Variants of a minibinder against a DUF1579 domain-containing protein

The starting design is a 64-residue helical minibinder that lays its third helix across the strands and loops of a DUF1579 domain-containing protein from Planctomycetia.

Target: MKTTLRMLSGTLLGLAAMAGTIEAQEAAKPTAEHREMAKEVGVWDAEVKVWTQGPDGPPETSKGVEEITLMPGGLWILSKFEGEMAGHSFTGRGISGYDPDKKKFIDVWVDSTDPHMMILEGDYDQAAKTLTSFGKSTDPRTGKPYDVKTVTVLKGDDEREFTFLLKNDETQGEYLKILQMTYRRRAK

Starting design: MMTVGEATQEALDLAPDPDEVYDRLQDRMEEFRENPPPGVTDRSIPWLSAFPKVMLPIYIASRQ

Predicted starting complex, target first:
């Protein structure tokens, strides 16, 4: 393997340099925001509502499970979602963190149906117990971005409400609700 | 009288090709703008543009 051979070829000098560099660095410590995110760790049962009949019609309800784990170091949580959206199989993965320089919560999302990564940045309102995030996703037909807003309301330690809203040229500056998830922590 | 949800389901049922789904929904958006059915709101018609961007990949993947 080319990478392995290159490392072996430079081992005598490269390891000494890398060891010195490693000794000079300190790992970043979790902030209060990272520690609050760590409280999401656990298994959650999801009720998934998709407004298949438009914003004024009834939603279709499906179920899912989300497992959230903490990455070693305490800076990132990892989400694993398995379930259905409007009765159709859906698998997704999330990575969530906090950027202390931007003072923004970060979410990265990928799923089984879309080769495009979604990145969201958000602000948490502690009085409202609400995370509001913004980002872009990719129009599957054109490859152009459309605007995304997500709203997550914390309802105590064991319940969350997540809403996904979309804005494009047709919505005239308005975010339209597409889906909503209610999460309840599974009892152990 | 057709609702936005019924228009969406019609496009999904009749069109195996994703591009044809979008084309049929575009035609329905134009029709609804000119002749809004009873109960169609200002948000209902633009929703036909928004919804497939999220959900069409899921519907297509589920057919496999």
């Amino acid at each position: 393997m080319k990478t392995t051979l290159r490392m072996l070829s430079g081992t005598l000098l490269g390891l000494a340099a890398m060891a010195g560099t490693i000794e000079a660095q300190e790992a970043a410590k979790p902030t209060a925001e990272h520690r609050e995110m760590a409280k999401e760790v656990g298994v959650w049962d999801a009720e998934v509502k998709v407004w298949t009949q438009g914003p004024d019609g009834p939603p279709e309800t499906s179920k899912g499970v989300e497992e959230i784990t903490l990455m070693p170091g305490g800076l990132w949580i990892l989400s694993k979602f398995e379930g259905e959206m409007a009765g159709h199989s859906f698998t997704g993965r999330g990575i969530s963190g906090y950027d202390p320089d931007k003072k923004k919560f970060i979410d990265v999302w990928v799923d089984s149906t879309d080769p495009h990564m979604m990145i969201l940045e958000g602000d948490y309102d502690q009085a409202a117990k609400t995370l509001t995030s913004f980002g872009k996703s990719t129009d599957p037909r054109t490859g152009k971005p459309y605007d995304v807003k997500t709203v997550t309301v914390l309802k105590g330690d064991d319940e969350r409400e997540f809403t996904f809203l979309l804005k494009n040229d047709e919505t005239q500056g308005e975010y339209l609700k597409i889906l909503q998830m209610t999460y309840r922590r599974r009892a152990k | 009288m057709m609702t936005v949800g019924e228009a969406t389901q019609e496009a999904l049922d009749l069109a195996p090709d994703p591009d044809e789904v979008y084309d049929r929904l575009q035609d329905r958006m134009e029709e609804f703008r000119e002749n809004p059915p009873p109960g169609v709101t200002d948000r209902s018609i633009p929703w036909l543009s928004a919804f497939p961007k999220v959900m069409l990949p899921i519907y297509i993947a589920s057919r496999q």

All structures and binding outcomes here are computer predictions, not measurements. On binder helix 3, W47, A50, F51, V54, M55 and I58 cover a largely nonpolar surface that includes target V50, P55, M85, F90, L166 and I178. Binder R43 and K53 pair with target D56 and D139, respectively, while D19 and D23 on helix 2 pair with target R141. Edits always refer to the binder.

In the Q26D, I58V mutant, predicted binding is far stronger than in the starting design. Binder Q26 has no stable partner, whereas D26 forms a salt bridge with target R141, replacing those from binder D19 and D23. The smaller valine keeps the isoleucine's contacts with target M85, F90 and T113. Either edit may be responsible, and the mutant becomes the parent sequence, the one on which further edits are made.

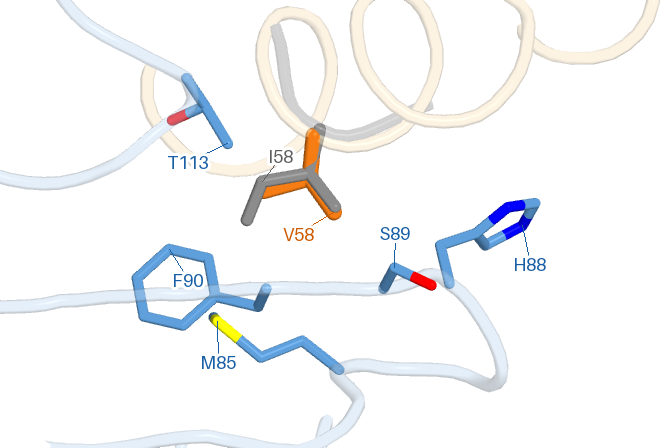
I58V, with the old side chain gray, the new one orange, and target M85, H88, F90 and T113 blue. In every panel, a dashed line is a polar contact in that particular model; the text counts only contacts that most of the models share.

Against the parent sequence, F51Y with K53N is predicted to make a poorer binder. Tyrosine keeps target V50 and T52 but leaves target W51 and I178. Asparagine hydrogen-bonds to target D139 and N168, perhaps too little to offset the loss of lysine's charge and long aliphatic stem.

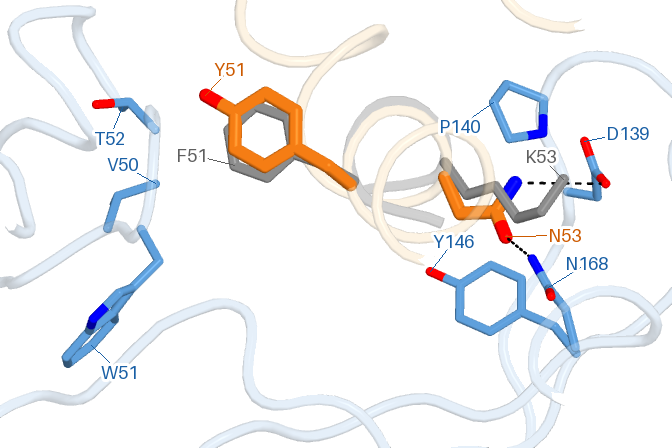
K53N and F51Y beside target V50, T52, D139 and N168.

The F51I mutant is computed to be a far weaker binder than the parent sequence. The phenylalanine lies against target V50, W51, T52 and I178; with isoleucine, no reliable bound arrangement emerges. This patch probably suits a flat ring better than a shorter, branched side chain.

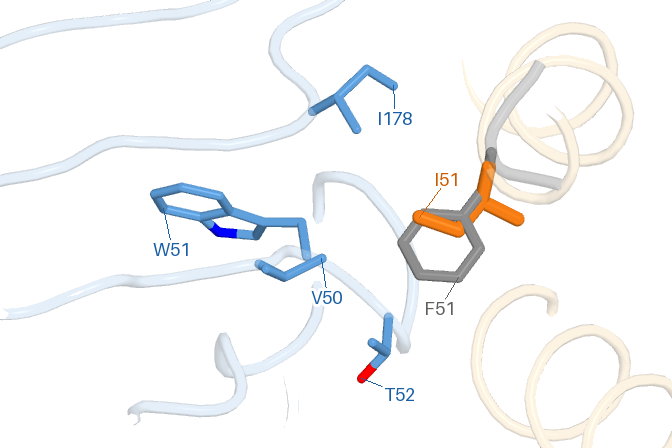
F51I with target V50, W51, T52 and I178.

With W47K, the binder is expected to hold the target far less avidly. The parent's tryptophan rests on target W51, G54, P55 and I178, and the mutant cannot be placed with confidence. A flexible, charged lysine is presumably a poor cover for this nonpolar surface.

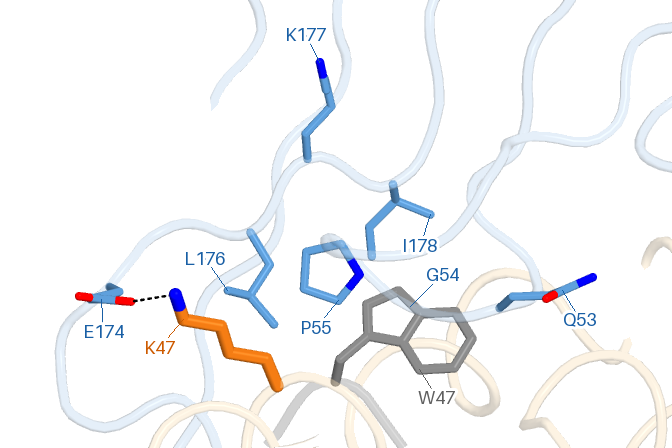
W47K near target G54, P55 and I178.

Modeling suggests that P46D with V58A greatly loosens binding relative to the parent sequence. The proline touches target E170 and T171, and the valine target M85, F90 and T113, but the mutant's placement is uncertain. Aspartate might repel target E170, and alanine might leave the hydrophobic patch underfilled.

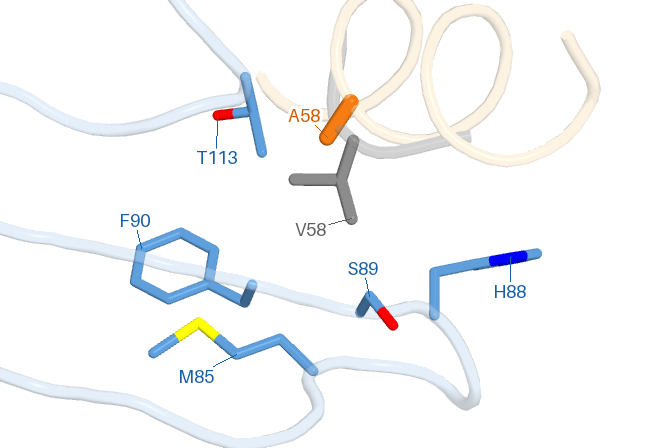
V58A facing target M85, F90 and T113.

In the P46A, F51Y mutant, the modeled association is stronger than in the parent sequence. Alanine retains target T171 but not E170, and tyrosine again meets only target V50 and T52. Elsewhere, binder D23 regains its salt bridge to target R141, and binder R43 settles against target E174 and L176. A small shift in seating may outweigh the local losses. Both edits enter the parent sequence.

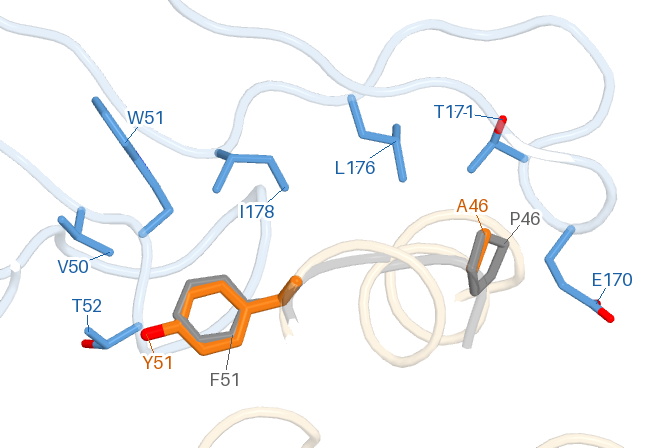
F51Y and P46A with target V50, T52, E170 and T171.

K53Q with V58L is predicted to leave the binder much poorer than this new parent. Glutamine exchanges the salt bridge to target D139 for hydrogen bonds to target D139 and N168. Leucine keeps valine's partners and adds target H88. The missing charge pair is a plausible cause, though leucine may contribute.

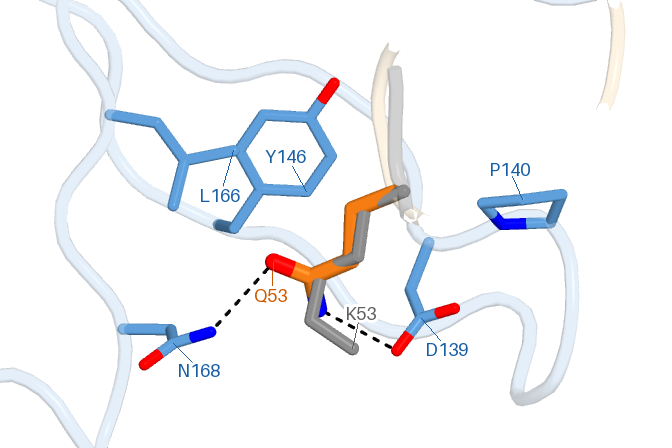
K53Q beside target D139, Y146 and N168.

The Y51F, K53A mutant is a far weaker binder than the parent sequence in the prediction. Phenylalanine touches target V50 and T52 just as tyrosine does. Alanine stays against target D139 and Y146 but cannot form a salt bridge, and probably offers too little surface to compensate. Binder D23 also loses its pairing with target R141.

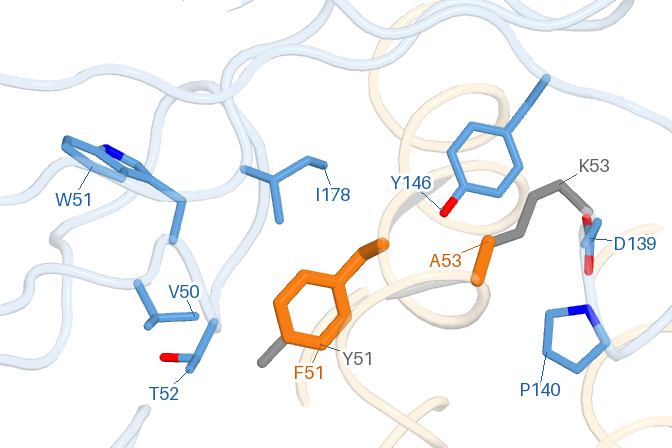
K53A and Y51F with target V50, T52, D139 and Y146.

With R43K and K53Y, the binder is expected to bind about as well as the parent sequence, which is retained. Binder K43 lacks arginine's salt bridges to target D56 and E174. Binder Y53 likewise forfeits a charge pair, but hydrogen-bonds to target D139 and N168 and spreads over target P140, Y146 and L166. Broad packing combined with a polar tip may stand in for the charge.

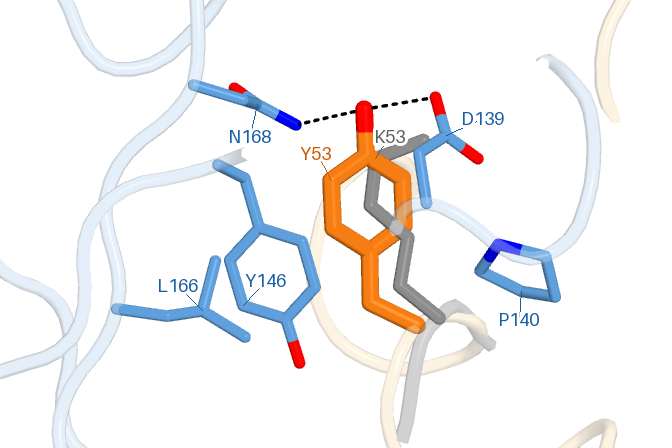
K53Y among target D139, P140, Y146, L166 and N168.

The modeled complex suggests that Y51F with V58L leaves binding essentially unchanged, and neither edit is kept. Phenylalanine adds target I178 and leucine adds target H88, while the links from binder D23 to target R141 and from binder S49 to target N168 disappear. Gains and losses may roughly cancel.

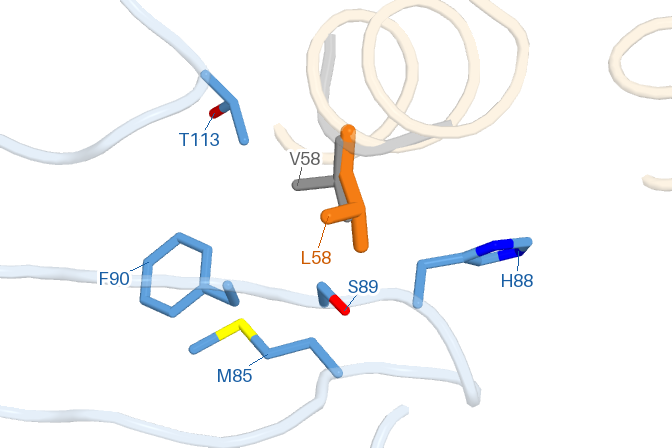
V58L facing target M85, H88, F90 and T113.

In the T8W mutant, computed binding is stronger than in the parent sequence. Position 8 lies on helix 1, and neither threonine nor tryptophan touches the target consistently, so the contacts do not explain the gain. T8W is carried forward.

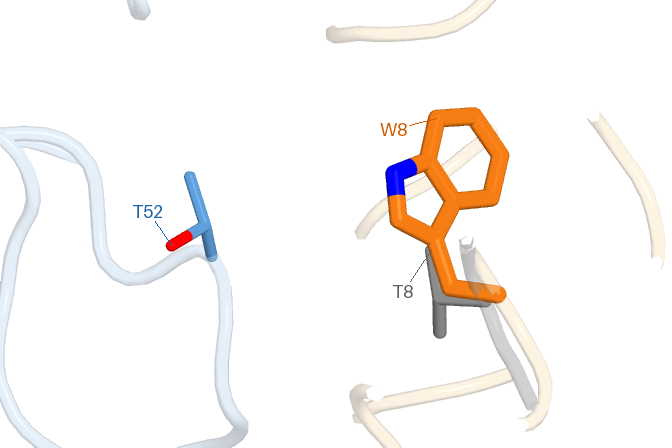
T8W shown with target T52.

Against the updated parent sequence, G5L with E6Y is predicted to give a poorer binder. On helix 1, the glycine only grazes target T52 and Q53, and the glutamate brushes the latter. Leucine now rests on target Q53, tyrosine finds no lasting partner, and binder R43 leaves target L176. Extra bulk beside this loop may disturb the binder's seating.

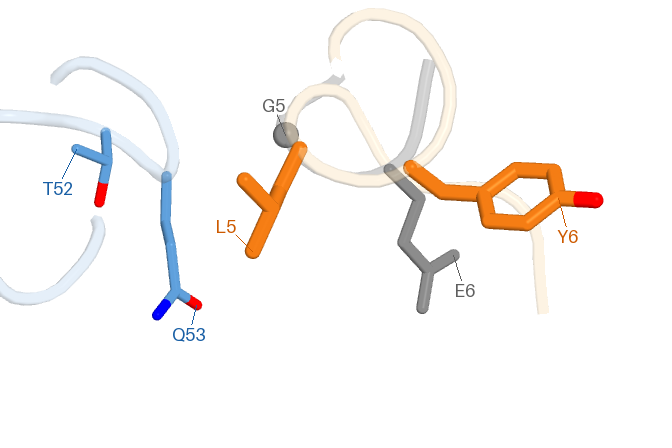
G5L and E6Y near target T52 and Q53.

The S49H, P57Y mutant is modeled as a much weaker binder than the parent sequence, with no dependable bound structure. In the parent, serine hydrogen-bonds to target N168, and proline fits against target T113 and P140. One or both sites may lack room for a large aromatic side chain.

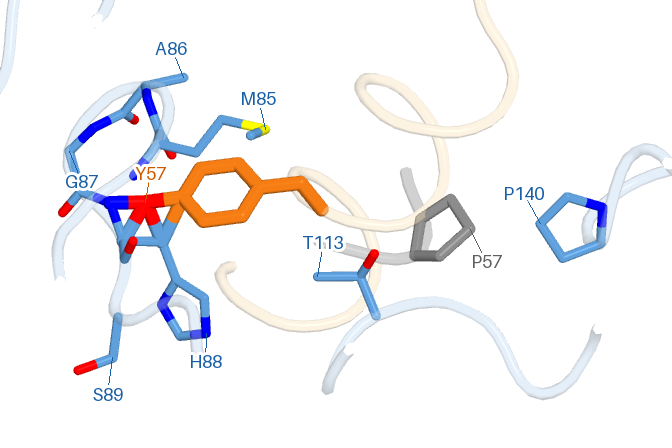
P57Y with target M85, H88, T113 and P140.

With G5Y and W47Q, the binder is expected to engage the target far less avidly. Tyrosine adds bulk where glycine skims target T52 and Q53, and glutamine removes the indole that covers target G54 and P55. The mutant's position is unresolved. The resemblance to W47K points toward the missing tryptophan without excluding an effect of G5Y.

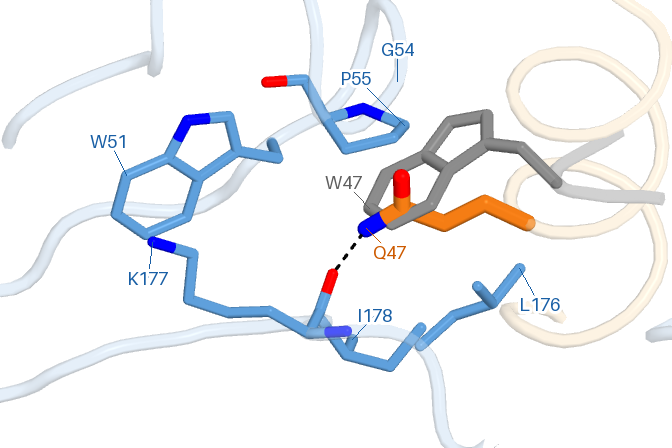
W47Q near target W51, G54, P55 and L176.

Modeling indicates that D23E with Y51F makes little difference to binding, so the parent sequence stands. The longer glutamate loses the salt bridge and scarcely meets target R141, while phenylalanine recovers target W51 and I178. The added packing may balance the lost pairing.

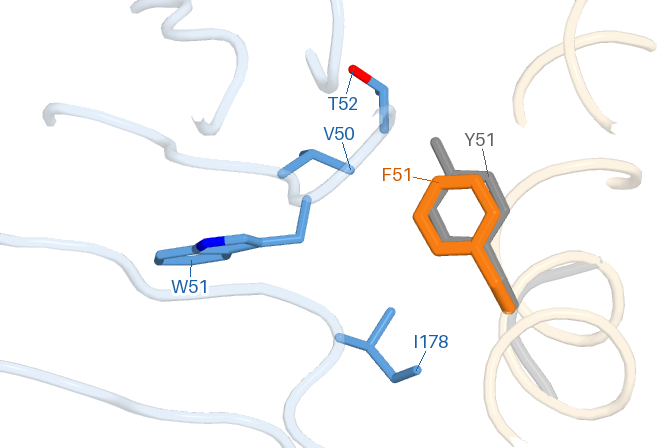
Y51F with target V50, W51, T52 and I178.

In the Y51V, K53F mutant, predicted binding is far weaker than in the parent sequence. Valine loses hold of target V50 and T52, recalling the poor result for isoleucine here. Binder F53 covers the same target residues as Y53 does, but offers target D139 neither a charge nor a hydroxyl. Both changes could be costly.

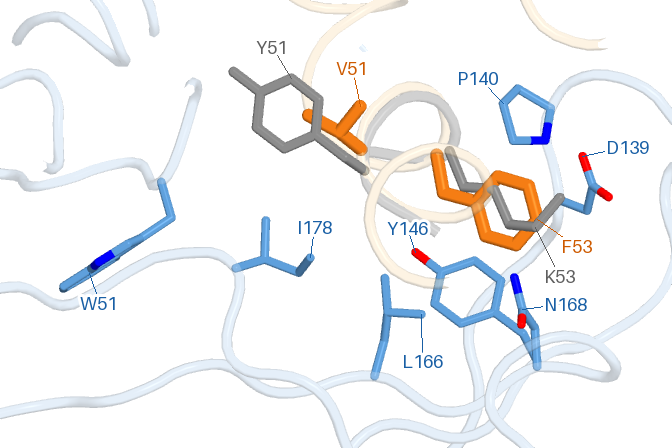
K53F and Y51V with target W51, D139, Y146 and I178.

Relative to the parent sequence, Y22W with M55W is predicted to leave a far poorer binder. Binder W22 leans on target R141 as tyrosine does, but binder W55 loses methionine's contacts with target V50 and M85. Binder R43 also parts from target P55 and D56, and binder S49 loses its hydrogen bond to target N168. A rigid indole may fit badly where flexible methionine lies, displacing helix 3.

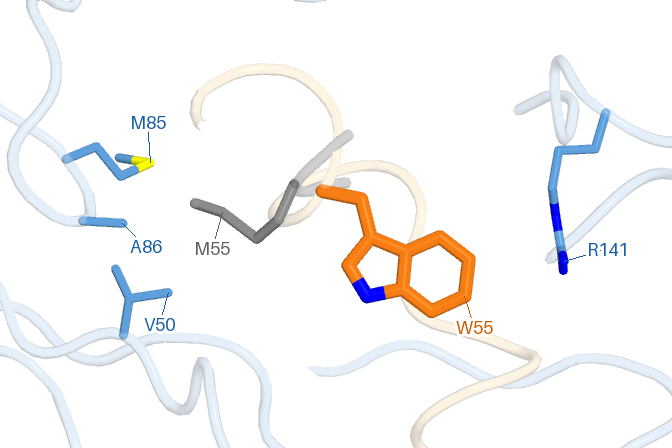
M55W shown with target V50, M85 and A86.

The S49D, A61L mutant is about level with the parent sequence in computed binding and is not adopted. Aspartate preserves serine's hydrogen bond to target N168 and its contact with target E170. Leucine touches target S112 in place of T113, suggesting some spare room near the end of helix 3.

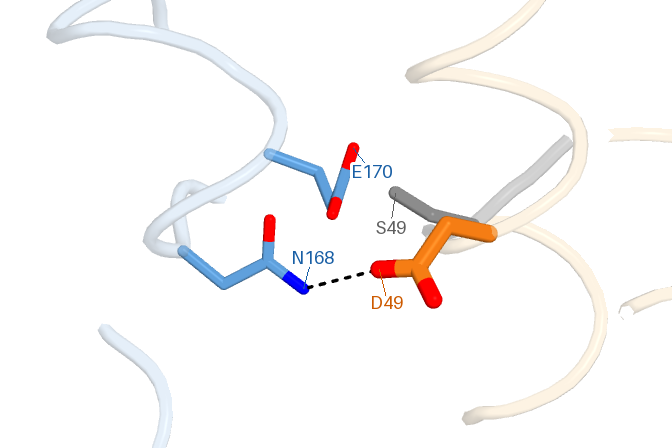
S49D beside target N168 and E170.

The best design of the series carries T8W, Q26D, P46A, F51Y and I58V. It has a confidently modeled interface and is predicted to bind far more strongly than the starting design.

Final design: MMTVGEAWQEALDLAPDPDEVYDRLDDRMEEFRENPPPGVTDRSIAWLSAYPKVMLPVYIASRQ

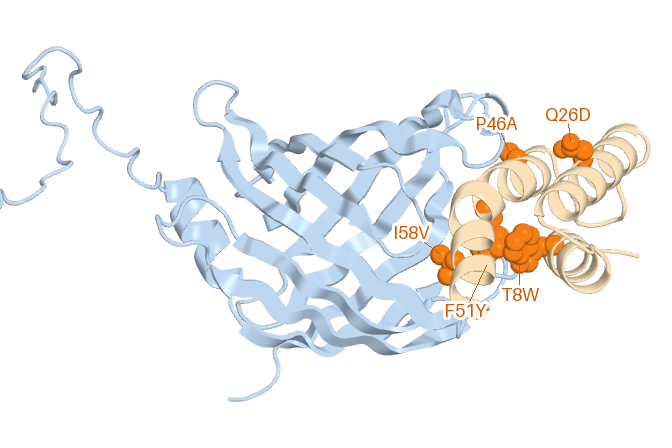
The final complex, with the target pale blue, the binder pale orange, and side chains that differ from the start as orange spheres.

The predictions favor a binder whose helix 3 carries the interface with a nonpolar face: tryptophan at 47 over target G54 and P55, tyrosine or phenylalanine at 51 against target V50 and T52, methionine at 55 by target M85, and a medium aliphatic residue such as valine at 58 near target F90 and T113. Binder A50 and V54 complete this face but are untested. Position 53 appears to need lysine to pair with target D139, or perhaps tyrosine, which combines hydrogen bonding with broad packing. Around this core, the favored design sets aspartates at 23 and 26 against target R141, arginine at 43 by target D56, and a small polar residue at 49 by target N168. It also has alanine at 46 and, for unclear reasons, tryptophan at 8.

The predictions argue most directly against lysine at 47 and isoleucine at 51. With less certainty, because the evidence comes from paired edits, they also disfavor glutamine at 47, valine at 51, aspartate at 46, alanine at 58, large side chains at 5, 55 or 57, and alanine, asparagine, glutamine or phenylalanine at 53.